A binder for this site on an actinomycete thioesterase family protein faces a mixed chemical problem. Strands, helices and loops place backbone groups, hydrophobic side chains and charges close together, and any polar group that the binder shields from water needs a new partner.

Target: MRIIEEARHTFLGHPVTPHAPGGLLDLVPSHIQHLVRRQDIEYRDELWYQAEPFLVDVWVSAVGTTSFRLGSAIRTSADAEPAVTAEAVIVLVDLETGKPWPIPCEIGGQFTGSVIPQ

Starting minibinder, 63 residues: GILIIIVRFLAKKLPPFFDFDENEDEAVREEVFPDGDRIRTEVRKDKDGNYNGYTFIYRRLNQ

A model of the two together, with the target as the first chain:
């Protein structure tokens, strides 16, 4: 699902992008890379072209030892139920050691957020 | 036509990573493909001035 992937990419904003928006991975050293280990997508309704903007929410749903989960949802309007929902498992790997990277507590705390639909 | 996608981040405050022109919607980047299609990405702020997402504007010249 390209919309979900683009929203996830911008939320993560890895620092190797020279003109890109900053994001969650700006908090992580540059030798730590992320991998998408798993993505689950639920298509609850069809998305048709519309002139009004689509609304996509992205959030952190869980933080593990070397991983975290991102939730996302696509709505056709602010009051609509999500037409598509997704969850991705992101793993952090230390390229210098080739091993999963344990997330320091202060960084993990900044990854954590509450989801409150608006 | 034009396809607009508004992405909202439901995380706490994210660090700012650009300067932008306060007199216009912020243009973060624009990508132009060989066939003339464009993707423009603009930063969005909440009412407190914190960055909280992006707007993607897809322009297809063949639509």
């Amino acid at each position: 699902m390209r919309i979900i992937e683009e929203a996830r990419h911008t939320f993560l904003g890895h620092p190797v992008t020279p003109h890109a928006p900053g994001g969650l991975l700006d908090l992580v050293p540059s030798h730590i890379q992320h991998l998408v280990r798993r993505q689950d997508i639920e298509y609850r309704d069809e998305l048709w072209y519309q002139a009004e903007p689509f609304l996509v929410d992205v959030w952190v749903s869980a933080v593990g030892t070397t991983s975290f989960r991102l939730g996302s949802a696509i709505r056709t309007s602010a009051d609509a139920e999500p037409a598509v929902t997704a969850e991705a498992v992101i793993v952090l790997v230390d390229l210098e050691t080739g091993k999963p990277w344990p997330i320091p507590c202060e960084i993990g705390g900044q990854f954590t957020g509450s989801v409150i639909p608006q | 036509g034009i396809l607009i996608i508004i992405v909202r981040f439901l995380a706490k405050k994210l660090p700012p990573f650009f300067d932008f022109d306060e007199n216009e919607d912020e243009a973060v980047r624009e990508e132009v493909f060989p066939d003339g299609d464009r993707i423009r990405t603009e930063v969005r702020k909440d009412k407190d001035g914190n960055y909280n997402g992006y707007t993607f504007i897809y322009r297809r010249l063949n639509q």

All structures and outcomes here are predicted by a model, and none has been checked in the laboratory. Each mutant is made from and compared with the reference, the best design so far. The first reference is the starting minibinder, which cannot be placed reliably on the target.

What happens with I5N, V28Y and Y54A, in the binder's first, second and fourth strands?

Result: The mutant ranks lower and is discarded. Its position is as uncertain as the reference's, so contacts cannot explain the drop.

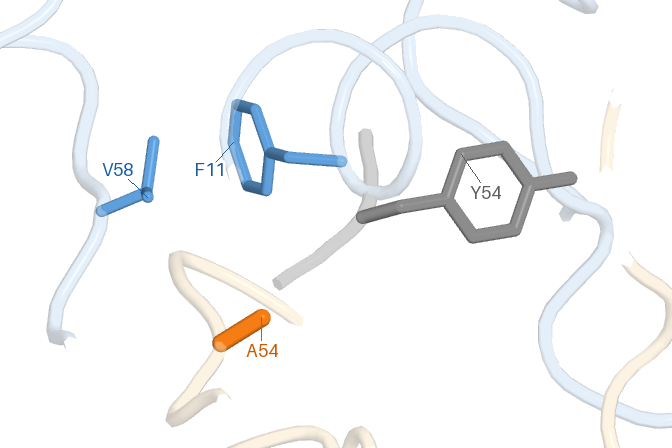
Y54A near target F11 and V58, with the old binder laid onto the new pose, the old side chain gray, the new one orange and target residues blue. Throughout, dashed lines are the polar contacts of just the one model drawn; the text counts only contacts that most of the models share.

How do I6V and L10T, both in the first strand, fare together?

Result: The pair is expected to hurt and is not kept. Both side chains shrink, and position 10 becomes more polar, but there is still no dependable interface to interpret.

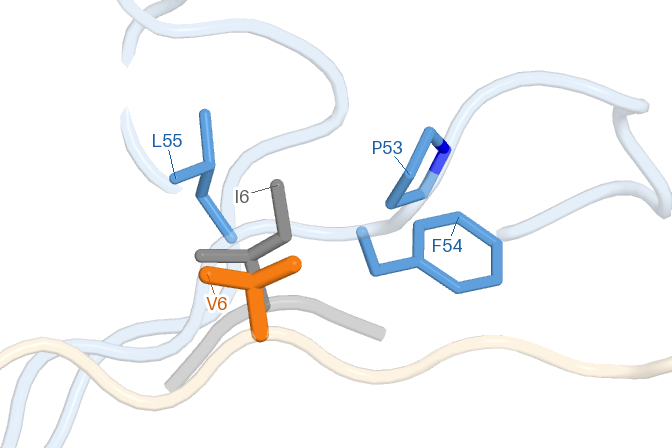
I6V beside target P53, F54 and L55.

What if L10T is paired with G53A in the fourth strand?

Result: This mutant is predicted to bind better and becomes the reference. The binder now has a defined position, with its T10 resting against target V115 and hydrogen bonding to it backbone to backbone. Binder A53 makes no lasting target contact and may act through the fold. Neither replacement is tried alone, so the gain belongs to the pair.

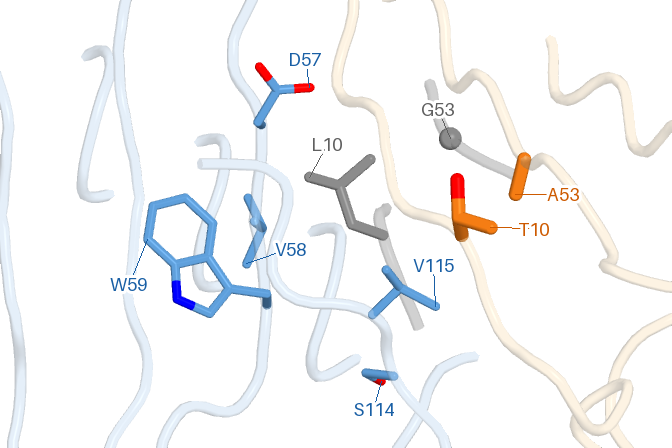
L10T and G53A with target D57, V58, W59, S114 and V115.

What does I6V do by itself?

Result: The ranking is about level, so I6 stays. Either residue lies against target P53 and L55 and forms backbone hydrogen bonds with target F54 and V56, pairing strand with strand. Binder T10 loses its hydrogen bond to target V115 without evident net cost.

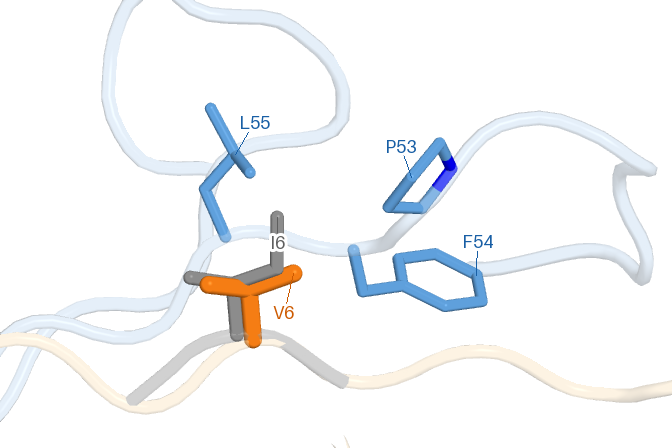
I6V with target P53, F54 and L55.

What about I6R, together with T41V in the third strand?

Result: Computed binding goes down, and the reference stands. The binder's placement becomes unreliable. Its T41 had no stable target contact, whereas I6 covered target P53 and L55. A long, charged arginine plausibly suits that nonpolar patch poorly, though T41V may contribute.

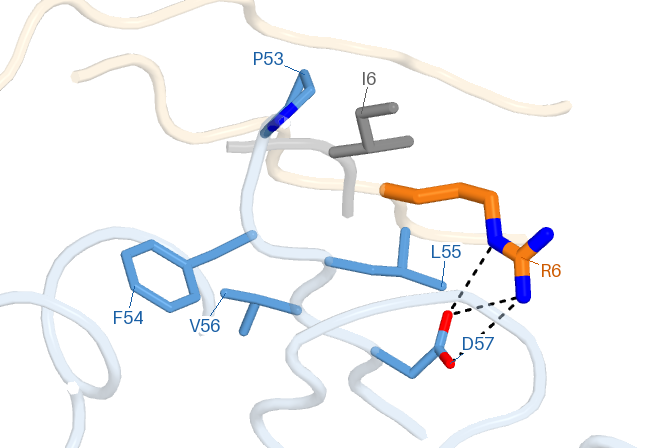
I6R along target residues P53 to D57.

How does the binder respond to I2Y in the first strand and F33T in the second?

Result: Predicted binding is essentially unchanged, and neither is kept. Binder position 2 still hydrogen bonds to target Y49 through its backbone, which needs no particular side chain. Binder position 33 gives up its contact with target H19, suggesting that this contact is dispensable.

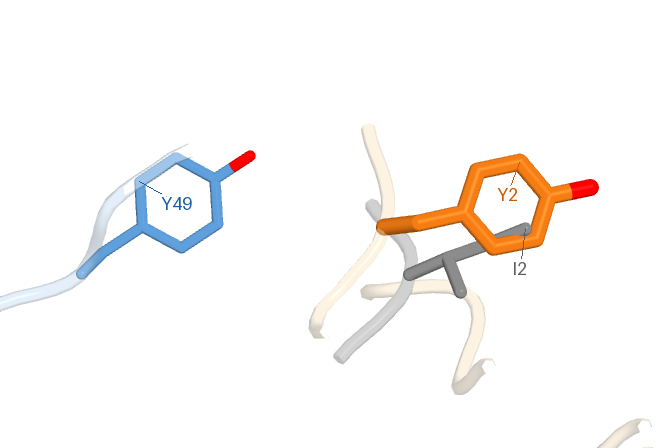
I2Y beside target Y49.

What follows from the loop replacements G1A and P15E?

Result: The mutant ranks higher, and both are carried forward. Binder G1 only grazed target Y49, while alanine, with its added methyl group, packs against it. Position 15 has no persistent contact before or after, but binder P16 gains packing with target G23 and L24, and binder F17 trades packing with target G22 for F11. Removing a proline may let the loop resettle, although either replacement could explain the gain.

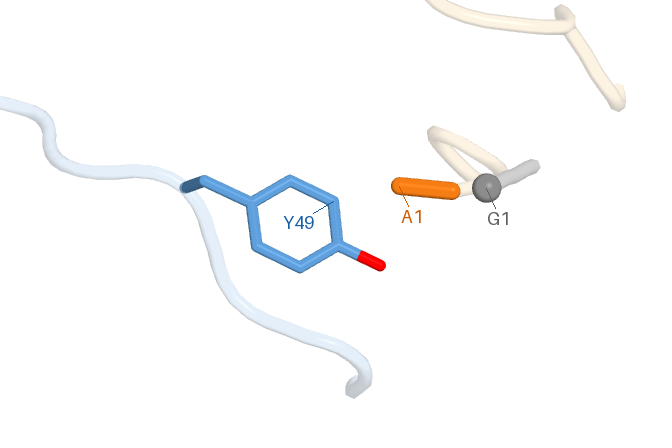
G1A beside target Y49.

What if T10L restores the original leucine, alongside A27G and E31K in the second strand?

Result: The mutant is predicted to bind far worse and is dropped. It no longer settles clearly on the target. In the reference, binder T10 touches target V115, binder E31 touches target H19, and A27 has no regular partner. A bulkier residue, a reversed charge or a strand loosened by glycine could each be responsible.

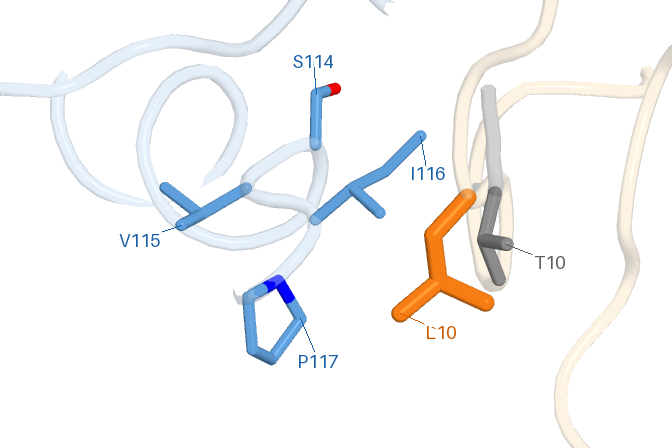
T10L with target S114, V115, I116 and P117.

Does the shape of the side chain matter in I6L?

Result: Leucine ranks lower, so isoleucine remains. The backbone bonds and the contact with target L55 survive, but packing against target P53 is lost. Binder P16 also leaves target G23, L24 and L27, while binder K13 and F17 gain contacts. Isoleucine and valine branch next to the backbone, which favors strands and may fit this patch better.

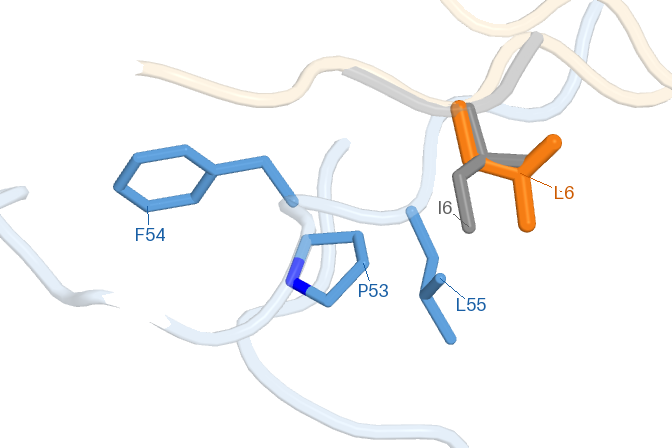
I6L beside target P53, F54 and L55.

What is the effect of T55M in the fourth strand?

Result: Computed binding falls sharply, and the replacement is rejected. Binder T55 sits against target T10, whereas the mutant has no trustworthy placement. Long, flexible methionine may be a poor fit where a compact, branched residue sat.

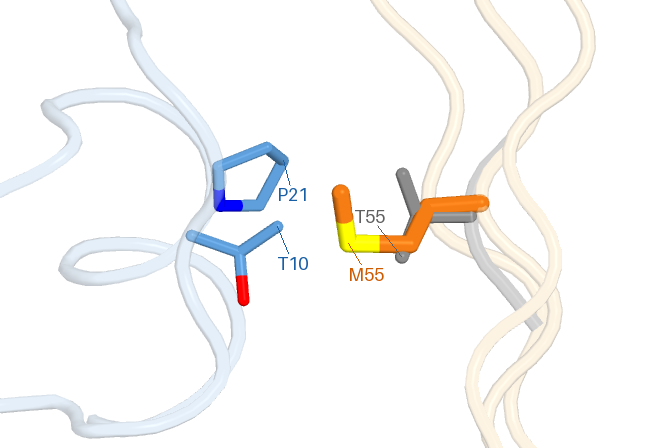
T55M near target T10 and P21.

How do T10A and the loop replacement K13S fare?

Result: Together they are expected to hurt badly and are set aside. The binding arrangement becomes uncertain. Binder T10 packed against target V115, while K13 only brushed target Q110, so losing threonine is the likelier cause, though it is not isolated.

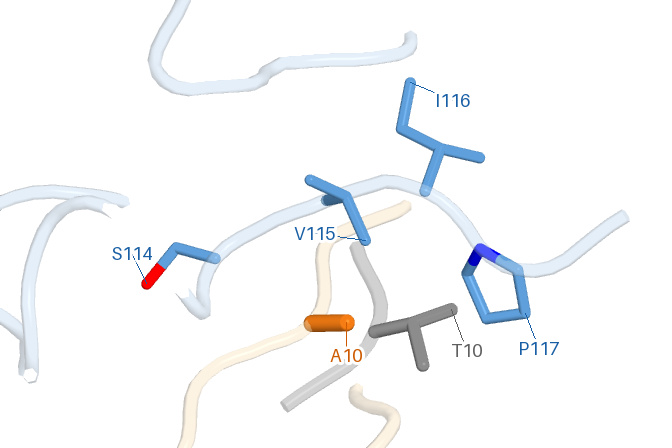
T10A with target S114, V115, I116 and P117.

What comes of I4V, F33L and T55I, in the first, second and fourth strands?

Result: Computed binding goes up, making this the reference. Binder V4 keeps the packing with target P53 and the backbone bond to target F54. Binder position 33 has no consistent contact in either design, and I55 meets target T10 as threonine did. Binder F17 loses its backbone bond to target G22. The contacts do not explain the gain, though isoleucine, unlike methionine, preserves threonine's branching.

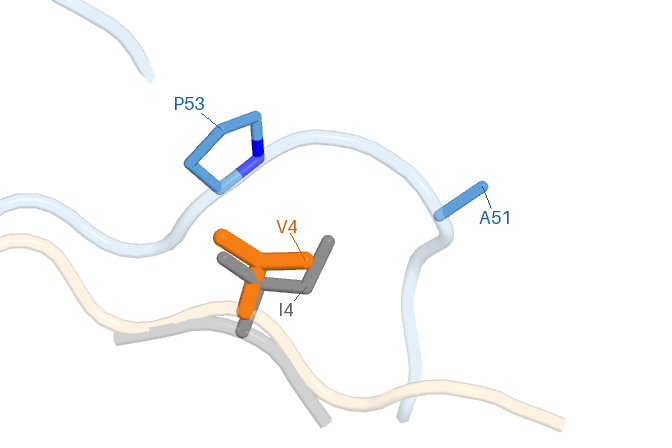
I4V near target A51 and P53.

What happens when the loop takes P16Y and the fourth strand I55L?

Result: The mutant ranks far lower and is not kept. Binder P16 hydrogen bonded to the backbone of target G23 and nestled against G23, L24, D26 and L27. Tyrosine reaches only D26, and binder F17 loses target F11 and L24. Since binder L55 still touches target T10, the disturbed loop seems the likelier cause.

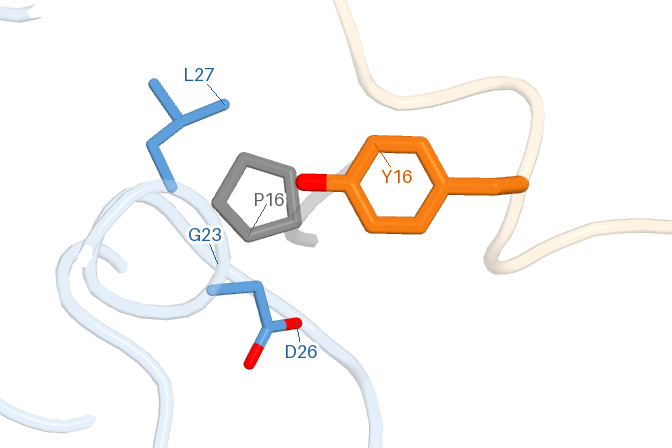
P16Y with target G23, D26 and L27, the old binder laid onto the new pose.

What does I6V do in the present reference?

Result: Here it is expected to help, and it is adopted. Valine retains the packing with target P53 and L55 and the bonds to target F54 and V56, while binder P16 loses its backbone bond to target G23. Nothing in these contacts accounts for the gain. The same replacement was neutral earlier, so its value appears to depend on the surrounding sequence.

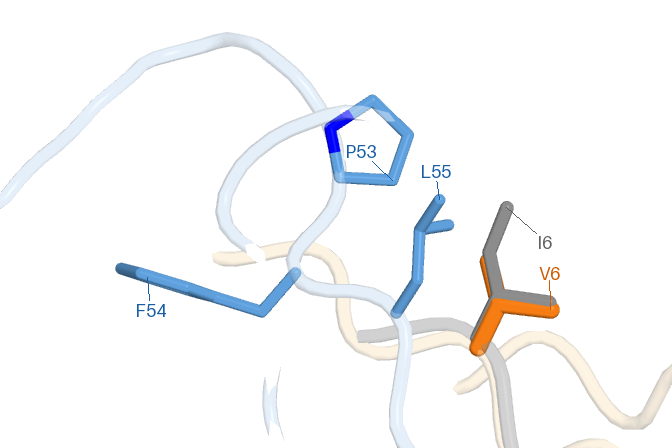
I6V against target P53, F54 and L55.

How about F17G in the loop with F56Y in the fourth strand?

Result: Predicted binding is far worse, and the reference holds. There, binder F17 contacts target F11, G23, L24 and V115 and again bonds to the backbone of G22. Glycine keeps none of this, and binder position 56 has no steady partner either way. The binder shifts toward target H19 and P21, losing backbone bonds to target S114 and I116. This suggests that the phenyl ring is an anchor.

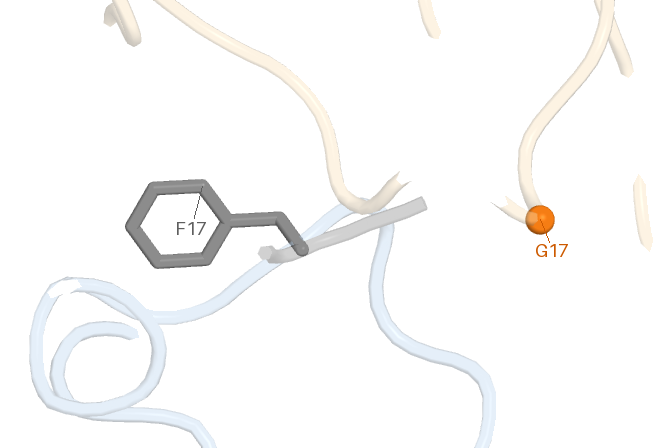
F17G, with the old binder laid onto the new pose and no target residue near enough to draw.

What do E26K and E31T do in the second strand?

Result: They send computed binding steeply down and are discarded. Binder position 26 makes no lasting contact. Binder E31 skimmed target H19, A20 and P21, whereas T31 packs against H19. The binder moves, gaining contacts around target P21 but losing the backbone bonds from its T10 and K12 to target I116 and S114, apparently a poor exchange.

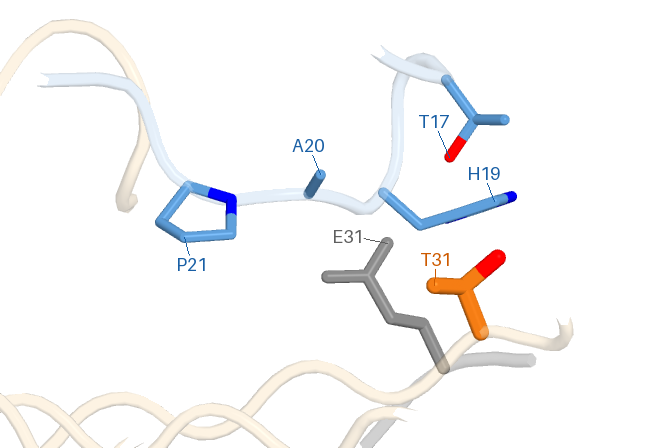
E31T with target T17, H19, A20 and P21.

And if E26K comes with N50D in the fourth strand?

Result: This mutant also ranks far lower and is dropped. Binder position 50 loses a faint touch on target I116, and the backbone bonds to target S114 and I116 disappear again, despite new contacts elsewhere. E26K is common to both mutants and might act indirectly, but it is never tried alone.

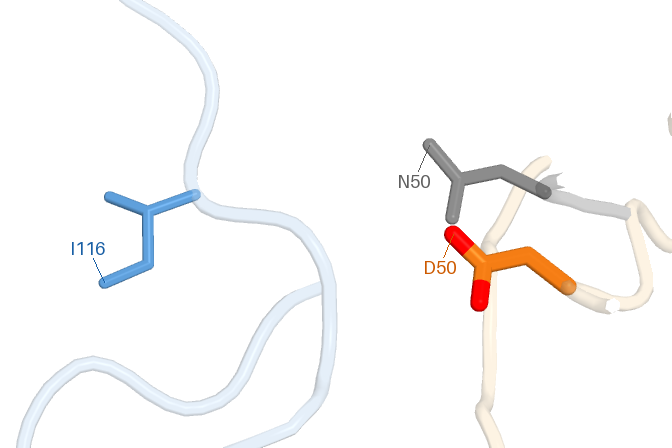
N50D near target I116.

What happens with R8F and F9K in the first strand?

Result: The mutant is predicted to bind much worse and is rejected. It cannot be positioned with confidence. Binder R8 formed a salt bridge with target D57, packed against target L55 and made backbone bonds with target V56 and V58, while binder F9 met target F11. Removing the paired charge and putting lysine beside an aromatic ring may outweigh any relief of repulsion from target R75.

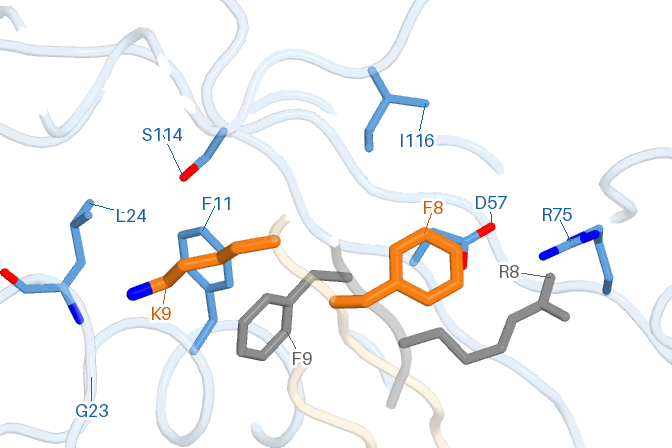
R8F and F9K among target residues including F11, L24, D57 and R75.

How does F17G fare with the strand replacements A27G and Y54F?

Result: The combination is expected to hurt greatly, leaving the reference unchanged. No reliable complex emerges. Binder A27 and Y54 had no stable target contacts, so loss of the F17 ring is again a plausible cause, although the other replacements could disturb the fold.

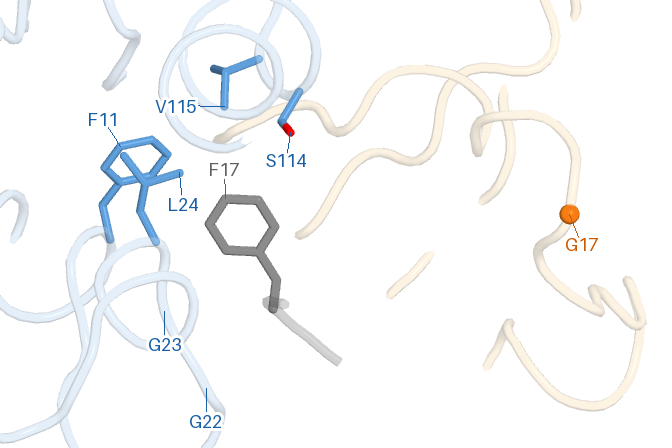
F17G with target F11, G22, G23, L24, S114 and V115, the mutant laid onto the earlier design's pose.

The best design carries G1A, I4V, I6V, L10T, P15E, F33L, G53A and T55I. It ranks far higher than the start, and its interface is predicted with confidence.

Final minibinder: AILVIVVRFTAKKLEPFFDFDENEDEAVREEVLPDGDRIRTEVRKDKDGNYNAYIFIYRRLNQ

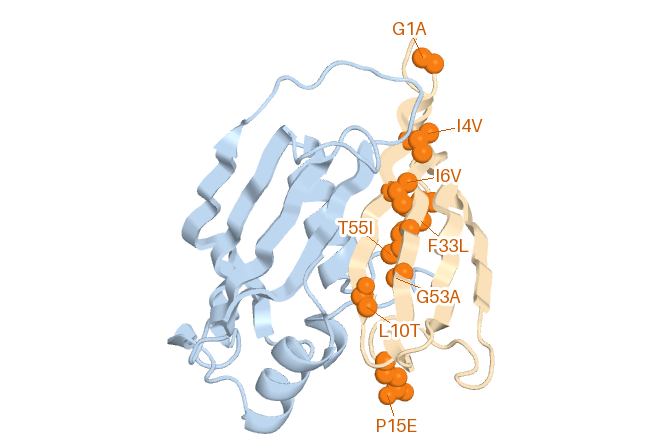
The final complex, with the target pale blue, the binder pale orange and side chains that differ from the start as orange spheres.

The predictions favor a binder whose first strand pairs with the backbone of target F54, V56 and V58. Compact, branched residues suit binder positions 4 and 6, over target P53 and L55, and the best design has valine at both. It also keeps arginine at 8 for target D57 and phenylalanine at 9 for target F11, while threonine at 10 and lysine at 12 make backbone bonds to target I116 and S114.

In the binder's loop, the models prefer proline at 16, against target G23, L24 and L27, and phenylalanine at 17, among target F11, L24 and V115. Threonine or isoleucine fits binder position 55, against target T10. Binder A1 and L61 meet target Y49, and binder R59 forms a salt bridge with target E6, though their separate contributions are unknown.

The clearest things to avoid are leucine at binder position 6 and methionine at 55, each predicted to hurt on its own. Combined replacements also argue against charge at 6 or 9, loss of threonine at 10 or arginine at 8, tyrosine at 16, glycine at 17 or 27, and lysine at 26. Extra contact near target H19 and P21 does not appear to make up for losing the backbone bonds to target S114 and I116.